Mutating a minibinder against a LuxR family regulator

The target is a two-component transcriptional regulator of the LuxR family, from Chitinophagaceae.

Target sequence: MNNFSIIIVDDHQLFIEGLTALLRANDYNVMGFANSGKALLEQLETQHPDLLLMDIGMKEMDGVELSAEVKKRYPEIKILIISMHAKRVYLEKLIEAGVEGYILKSASDEELKTAIYSIVNGGTYFSSQVSDSILQNMLGRNHQPDVILTPREKDVLKLIAEGMNTKEIAASLFISVNTVESHRKNVLLKTGLKNVAHLIRWAFENGHL

Starting binder: MSREEELREFFRKKEARFAFRFAQEYVNAEYIAKLMLRQGKSPEEIAREVADMFKEFFEKFAKEFVEDLKKVLQ

Predicted complex (target, then binder):
Amino acid sequence: MNNFSIIIVDDHQLFIEGLTALLRANDYNVMGFANSGKALLEQLETQHPDLLLMDIGMKEMDGVELSAEVKKRYPEIKILIISMHAKRVYLEKLIEAGVEGYILKSASDEELKTAIYSIVNGGTYFSSQVSDSILQNMLGRNHQPDVILTPREKDVLKLIAEGMNTKEIAASLFISVNTVESHRKNVLLKTGLKNVAHLIRWAFENGHL
Amino acid sequence: MSREEELREFFRKKEARFAFRFAQEYVNAEYIAKLMLRQGKSPEEIAREVADMFKEFFEKFAKEFVEDLKKVLQ
Repeated sequence: MNNFSIIIVDDHQLFIEGLTALLRANDYNVMGFANSGKALLEQLETQHPDLLLMDIGMKEMDGVELSAEVKKRYPEIKILIISMHAKRVYLEKLIEAGVEGYILKSASDEELKTAIYSIVNGGTYFSSQVSDSILQNMLGRNHQPDVILTPREKDVLKLIAEGMNTKEIAASLFISVNTVESHRKNVLLKTGLKNVAHLIRWAFENGHL
Repeated sequence: MSREEELREFFRKKEARFAFRFAQEYVNAEYIAKLMLRQGKSPEEIAREVADMFKEFFEKFAKEFVEDLKKVLQ
């Protein structure tokens, strides 16, 4: 592992520092970091890592286009995407671009090490939350959750996770603000969760996105 | 390796693991705080939630730490 060089691409400095500390403690060679796609592309003119650990959420267009550009210019460089949330449309484009993996930023240190190990050995790694979602869609199956949400409750939950407020959700779904609040209350009641923070954590852990 | 060297290595590895896991929790706490702000939650509610997230994190990490430390000292 210590011959396998890594550059971290993320605009959140604390995450870079924590990830670097973990990687170096496990004898990975972290050769640098970049806080933007532009900074990365400039570094790649003189430094050629074996693997990029790349946040797709820095700037929307940068992540997918950046992956495609790196793969086009440097097909030997491997890419592991790290994302706050799985977004299906981005995942499909990233797979088309040839990235080797996709994990959530909330991934355990063991999952991260497994993902890197797989990619170092010529494989791929897509987190189970992402892989299961893709497989279920291809097979026409739903997840089998302990809690059953209505379609509208799922819609509201997804838009909350995307950062929309009640007015924006109501406008997007063509329903009243009061109806959005009812859906939110019903989701909290069904899940037994204390608040939206716990709800969002639960939703990601259980494949509701 | 001596027992002191084993203990030093244990703390070094735990330090790195803590740094990574706390960075993850911190980024997630910021995300949650922003979501709560967009949902119209009060500053007091947001601060309480973030504090609870950190408390849960430290309790879980400390529990794991104690269990692992006992194994090293055995």

All structures and binding outcomes here come from computational prediction, not measurement.

Can you tell me whether Ala16→Tyr with Met36→Leu improves or worsens predicted binding? Both sit on the binder's first helix, where Ala16 grazes target Gly18, Ala21, Leu22 and Ala25, and Met36 brushes target Val196 and Ala197. The pair worsens it, so the starting design remains the running best. No reliable binding arrangement emerges. Tyrosine may be too large to lie so near a target helix, though Leu36 could also contribute.

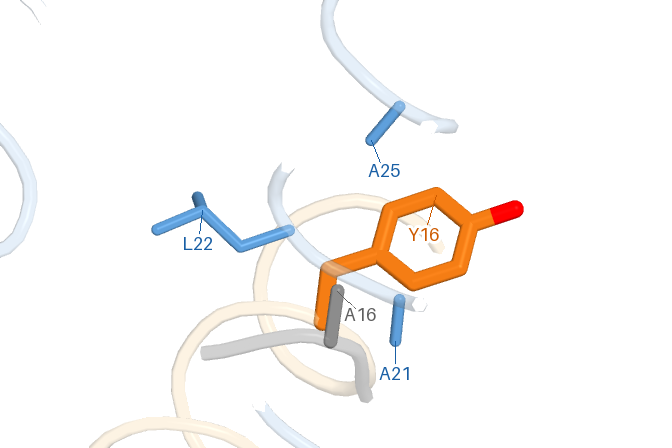
Ala16→Tyr near target Ala21, Leu22 and Ala25, with the old side chain gray, the new one orange and target residues blue. In every panel, a dashed line is a polar contact in that particular model; the text follows the consensus of the predictions, so the two can differ.

Could you assess whether Glu30→Met with Ile32→Phe makes a better or worse predicted binder? Glu30 hydrogen-bonds to target His12, and Ile32 rests against target Ala197 and Ile200. Neither; it stays comparable and is not kept. Met30 has no lasting partner, while Phe32 retains both hydrophobic contacts, suggesting that the His12 bond is dispensable and position 32 has room for a ring.

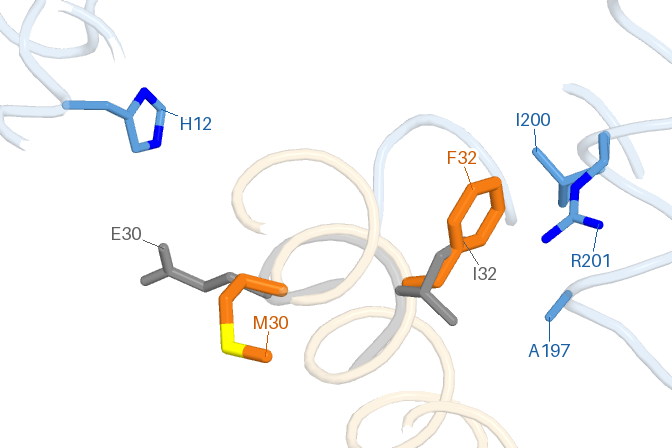
Ile32→Phe and Glu30→Met with target His12, Ala197, Ile200 and Arg201.

Should I expect Phe20→Arg with Tyr31→Phe to leave binding intact or change it? Phe20 nestles among target Phe15, Gly18, Leu19, Leu22, Asp109 and Leu112, while Tyr31 touches target His85 and hydrogen-bonds to the backbone of target Ala161. Expect a large change for the worse, with no dependable pose. Forcing a charge into a mostly hydrophobic pocket is the likelier cause, although Tyr31 also loses its hydroxyl.

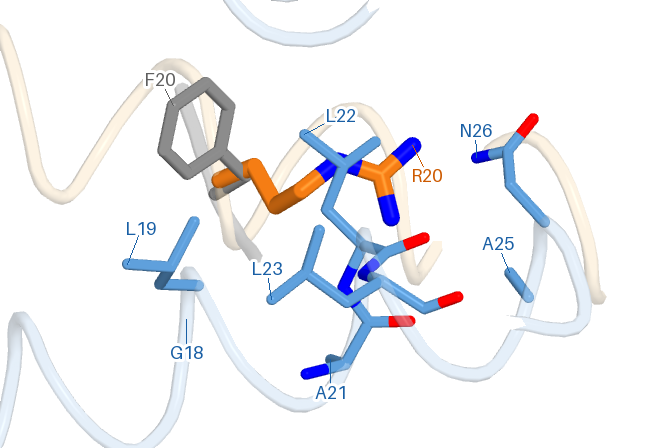
Phe20→Arg beside target Gly18, Leu19 and Leu22.

Do Arg17→Lys, Phe22→Leu and Ile32→Val improve or worsen modelled binding? Arg17 forms a salt bridge with target Asp109, Phe22 has no regular partner, and Ile32 meets target Ala197 and Ile200. Neither; the set looks neutral and is left behind. Lys17 preserves the bridge, Leu22 stays out of contact, and Val32 keeps only Ala197, while binder Val27 picks up target Phe15. These conservative swaps seem to leave the essential chemistry in place.

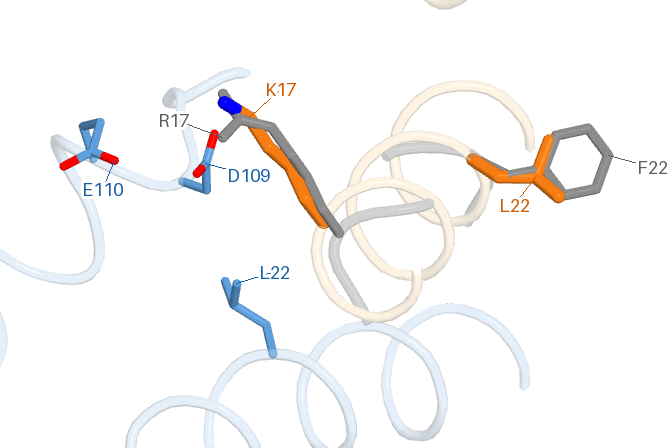
Arg17→Lys and Phe22→Leu with target Leu22, Asp109 and Glu110.

Would Arg17→Lys, Glu25→Thr and Arg38→Lys give a better or worse predicted binder? The old residues form salt bridges with target Asp109, Arg201 and Glu168, respectively, and Arg38 also bonds to the backbone of target Gly163. A better binder, which becomes the running best. Lys17 bridges to both target Asp109 and Glu110, and binder Arg21 joins in at Asp109. Thr25 and Lys38 hold no lasting contacts, and binder contacts with target Ala161 and Met164 disappear. Better pairing with the acidic patch may outweigh these losses, but no single mutation can take the credit.

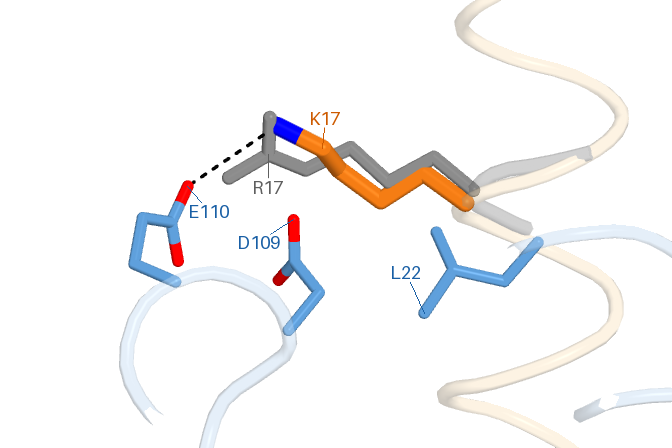
Arg17→Lys beside target Leu22, Asp109 and Glu110.

Should I expect binding to hold or change with Arg12→Gln, Arg21→Ser and Tyr26→Lys? Arg12 skims target Ala25, Arg21 pairs with target Asp109 and Glu110, and Tyr26 leans on target Leu14. Predicted binding becomes much worse, and the variant cannot be placed with confidence. Lysine is plausibly a poor cover for Leu14, but the loss of two arginines prevents a firm explanation.

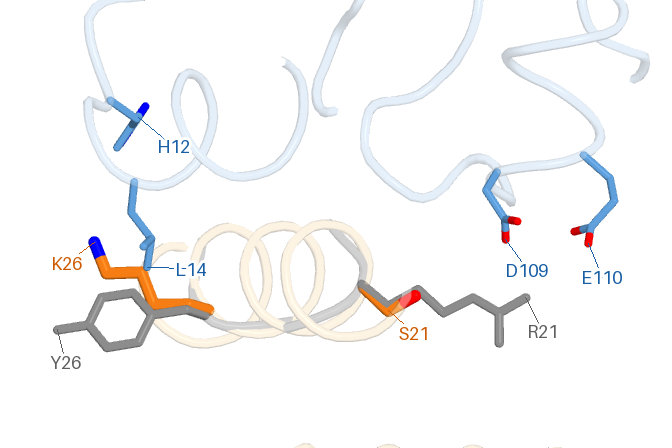
Tyr26→Lys and Arg21→Ser with target His12, Leu14, Asp109 and Glu110.

Can you tell me whether Gln24→Met with Val27→Leu helps or hurts predicted binding? Gln24 hydrogen-bonds to the backbone of target Lys105 and Ala107, in a loop, and Val27 touches target His12. It hurts greatly, leaving no trustworthy pose. Methionine cannot reproduce the amide's hydrogen bonds, and the larger leucine may crowd its neighbors; either could be responsible.

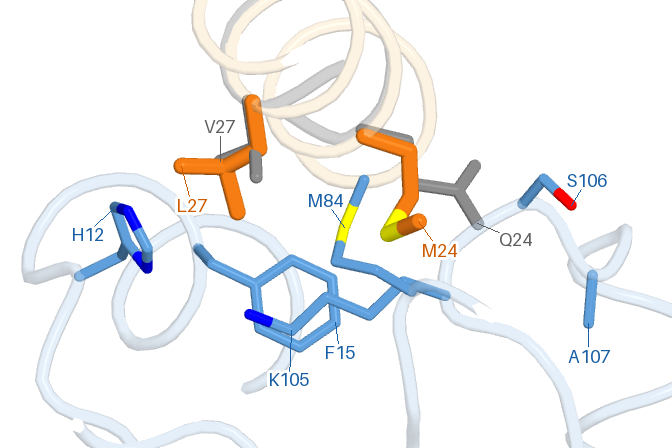
Gln24→Met and Val27→Leu with target His12, Phe15, Lys105 and Ala107.

Could you assess whether Lys14→Gln, Phe22→Leu and Tyr31→Lys make the predicted binder better or worse? Lys14 and Phe22 lack regular partners, while Tyr31 lies against target Met84 and His85, hydrogen-bonding to the latter. Worse, and the variant is dropped. Gln14 and Leu22 remain unengaged, and Lys31 moves to target Phe204. Despite new contacts from binder Glu49 and Met53 to target Arg201, a charge among the largely nonpolar neighbors of position 31 probably fits poorly.

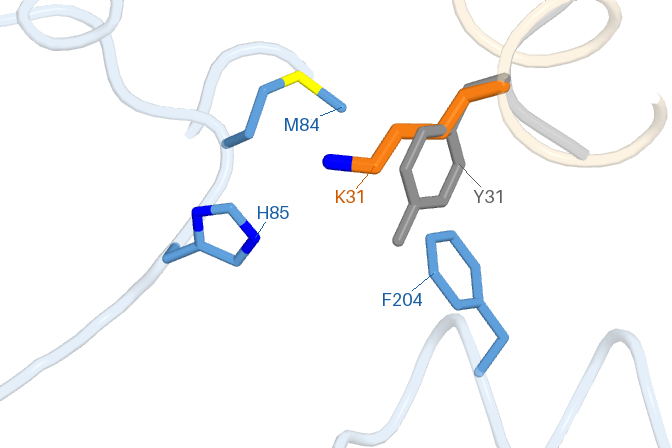
Tyr31→Lys with target Met84, His85 and Phe204.

Should I expect Phe20→Asn with Ala23→Met to preserve binding or alter it? Phe20 fills the pocket around target Phe15, Leu19 and Leu22, and Ala23 sits against target Leu14. Expect a steep decline, with no convincing bound arrangement. Small, polar asparagine is unlikely to replace the ring's hydrophobic packing, and Met23 may add crowding. Both losses of Phe20 fare badly, though each comes with another mutation.

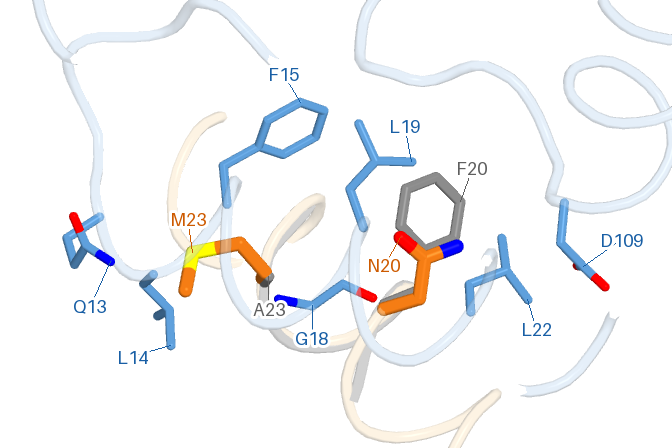
Phe20→Asn and Ala23→Met with target Leu14, Phe15, Leu19 and Leu22.

Do Ala16→Val, Lys17→Arg and Ala19→Val improve or worsen modelled binding? Ala16 contacts target Ala21, Lys17 bridges to target Asp109 and Glu110, and Ala19 lightly touches target Gly18 and Ala21. They worsen it. The binder shifts position, with Val16 against target Leu22 and Ala25, Val19 grazing Gly18, and Arg17 bridging only to Asp109. The branched valines may push the facing helices out of register.

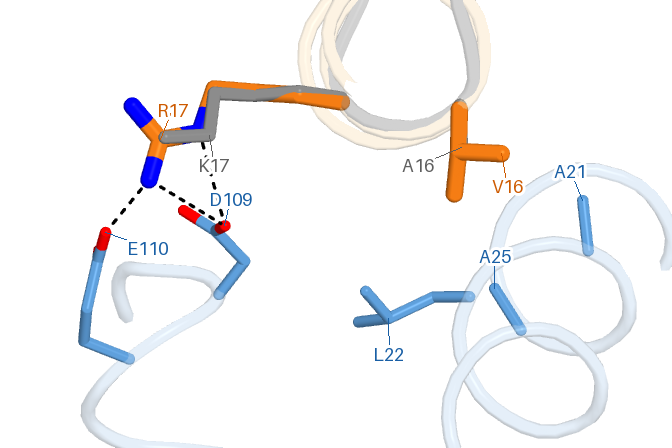
Ala16→Val and Lys17→Arg with target Ala21, Leu22, Ala25, Asp109 and Glu110.

Would Ala16→Gly alone, removing the methyl that meets target Ala21, yield a better or worse predicted binder? A better one, and the new running best. Gly16 only brushes target Gly18, Ala21, Leu22 and Ala25, but binder Arg12 now lies against Ala25 and bonds to its backbone, and binder Lys38 reaches target Gly163. Glycine usually costs helix stability, yet here it seems to let the helices settle together.

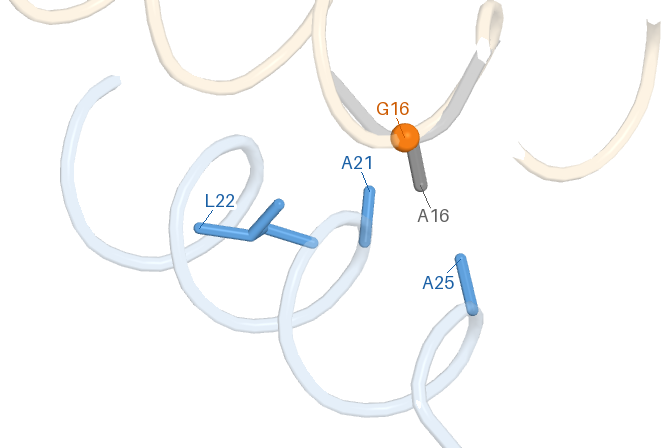
Ala16→Gly facing target Ala21, Leu22 and Ala25.

Should I expect Gly16→Pro, at that light contact with the target helix, to leave binding intact or change it? Expect a change for the worse, so glycine stays. Pro16 presses on target Ala21 and Ala25, while binder Arg12 loses Ala25 and binder Lys17 loses its packing against target Asp109. Proline restores bulk and lacks the backbone hydrogen a helix needs, and either could disturb the fit.

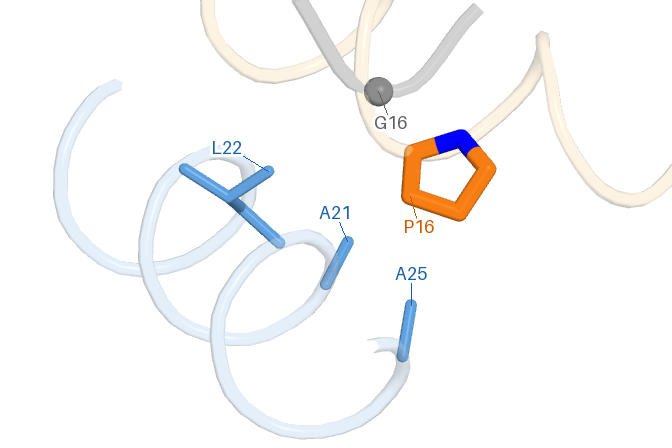
Gly16→Pro facing target Ala21, Leu22 and Ala25.

Can you tell me whether Met36→Phe, Met53→Leu and Glu56→Ala raise or lower predicted binding? Met36 touches target Ala197; on the binder's second helix, Met53 grazes target Arg201 and Glu56 forms a salt bridge with it. Neither; the variant looks neutral and is not adopted. None of the replacements holds a contact, and binder Lys38 and Gln39 release target Gly163 and Met164, so this edge apparently contributes little.

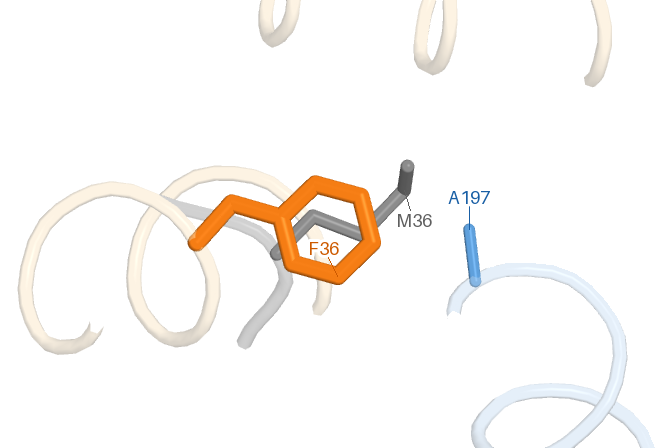
Met36→Phe near target Ala197.

Could you assess whether Tyr26→Phe with Tyr31→Val gives a better or worse predicted binder? The tyrosines rest on target Leu14 and Met84, respectively. It stays comparable, and the running best stands. Both replacements keep those partners, suggesting that nonpolar surface matters more than the hydroxyls. Binder Arg12 gains bonds to target Arg24 and Asp27, while the contacts with target Gly163 and Met164 lapse.

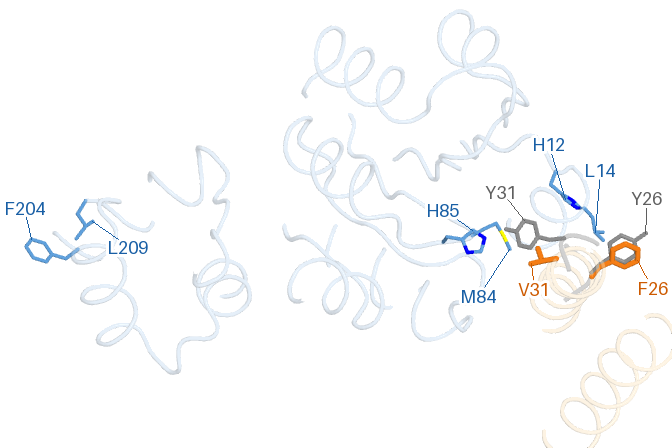
Tyr31→Val and Tyr26→Phe with target Leu14, Met84, His85 and Phe204.

Should I expect Tyr31→Val by itself, replacing the ring against target Met84, to preserve binding or change it? Expect it to stay intact, though the mutation is not carried forward. Val31 meets target Phe204 instead, and binder Arg12 pairs with target Asp27. Lys31 also reached Phe204 in a variant that fared worse, so nonpolar character may matter more than size here.

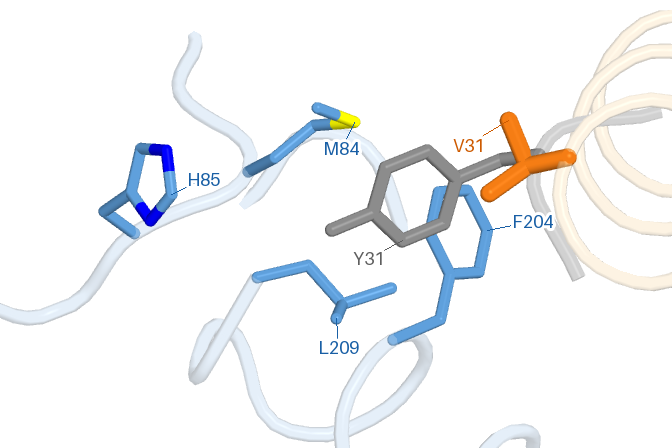
Tyr31→Val with target Met84, His85, Phe204 and Leu209.

Does Gln39→Glu, changing an amide that hydrogen-bonds to the backbone of target Met164, improve or worsen modelled binding? Neither, and Gln39 stays. Glutamate cannot donate a hydrogen bond and finds no lasting partner. Binder Met36 and Glu56 lose target Ala197 and Arg201, while binder Arg12 gains target Asp27. The Met164 bond again looks expendable.

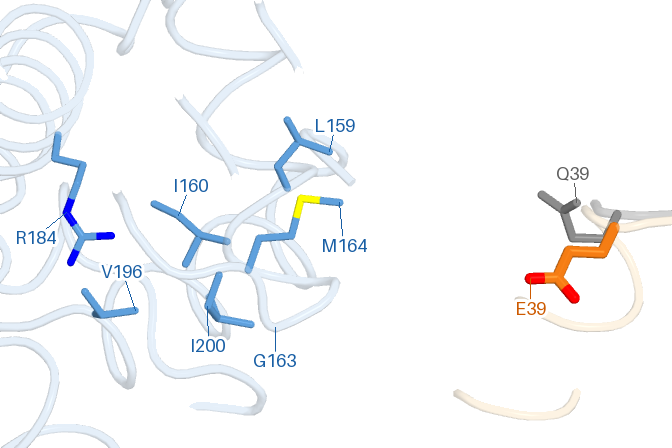
Gln39→Glu with target Ile160, Gly163, Met164 and Arg184.

Would Arg21→Met with Ile32→Val make a better or worse predicted binder? Arg21 by now only skims target Asp109, and Ile32 lies against target Arg201. A better binder, which takes over as the running best. Met21 has no regular partner and Val32 keeps Arg201, while binder Arg12 bridges to target Asp27 and binder Tyr31 reaches target Leu209. The contacts do not clearly explain the gain, since that bridge and Val32 each appeared in neutral variants.

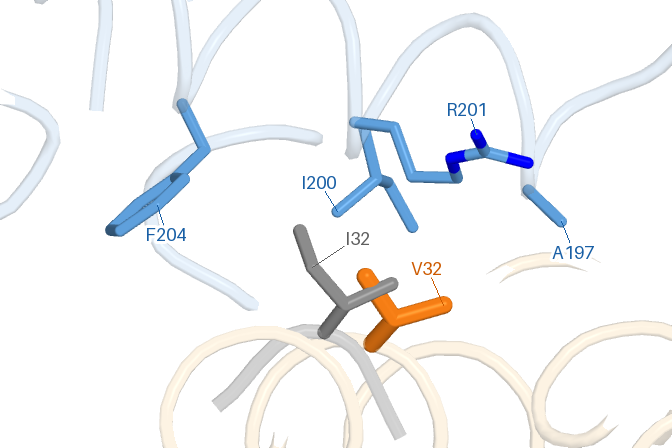
Ile32→Val with target Ala197, Ile200, Arg201 and Phe204.

This last variant is the best overall, with a confidently modelled interface and far better predicted binding than the start. It carries Ala16→Gly, Arg17→Lys, Arg21→Met, Glu25→Thr, Ile32→Val and Arg38→Lys.

Final binder: MSREEELREFFRKKEGKFAFMFAQTYVNAEYVAKLMLKQGKSPEEIAREVADMFKEFFEKFAKEFVEDLKKVLQ

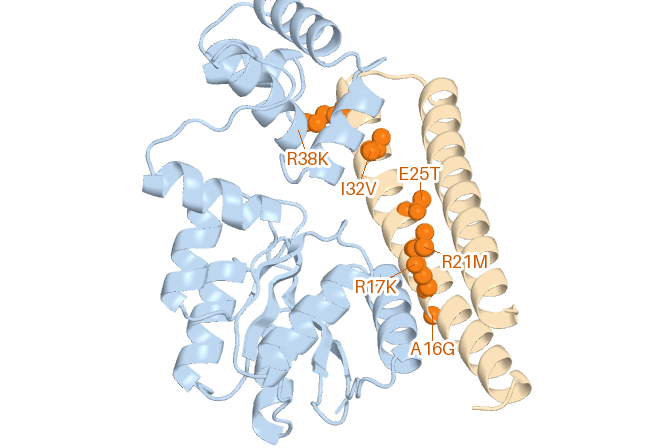
The final complex, with the target pale blue, the binder pale orange and side chains that differ from the start as orange spheres.

What does this target want from a binder? The predictions favor an interface carried mainly by the first helix, with Phe20 in the hydrophobic pocket of target Phe15, Gly18, Leu19 and Leu22, and Gln24 bonding to the backbone of target Lys105 and Ala107. They favor glycine at binder position 16, the only improvement traced to a single mutation, and positive side chains at 17 and 12, facing target Asp109 and Asp27.

Hydrophobic contact is favored too, with an aromatic ring at binder position 26 and compact Ala23 against target Leu14, Val27 by target His12 and Phe15, and side chains of various sizes at 31 and 32. Binder positions 30, 36, 39, 53 and 56 appear more forgiving.

The predictions argue against bulk or proline at binder position 16, polar or charged residues at 20, lysine at 26 or 31, and losing the amide at 24. Apart from position 16, these warnings rest on combined mutations and are less certain.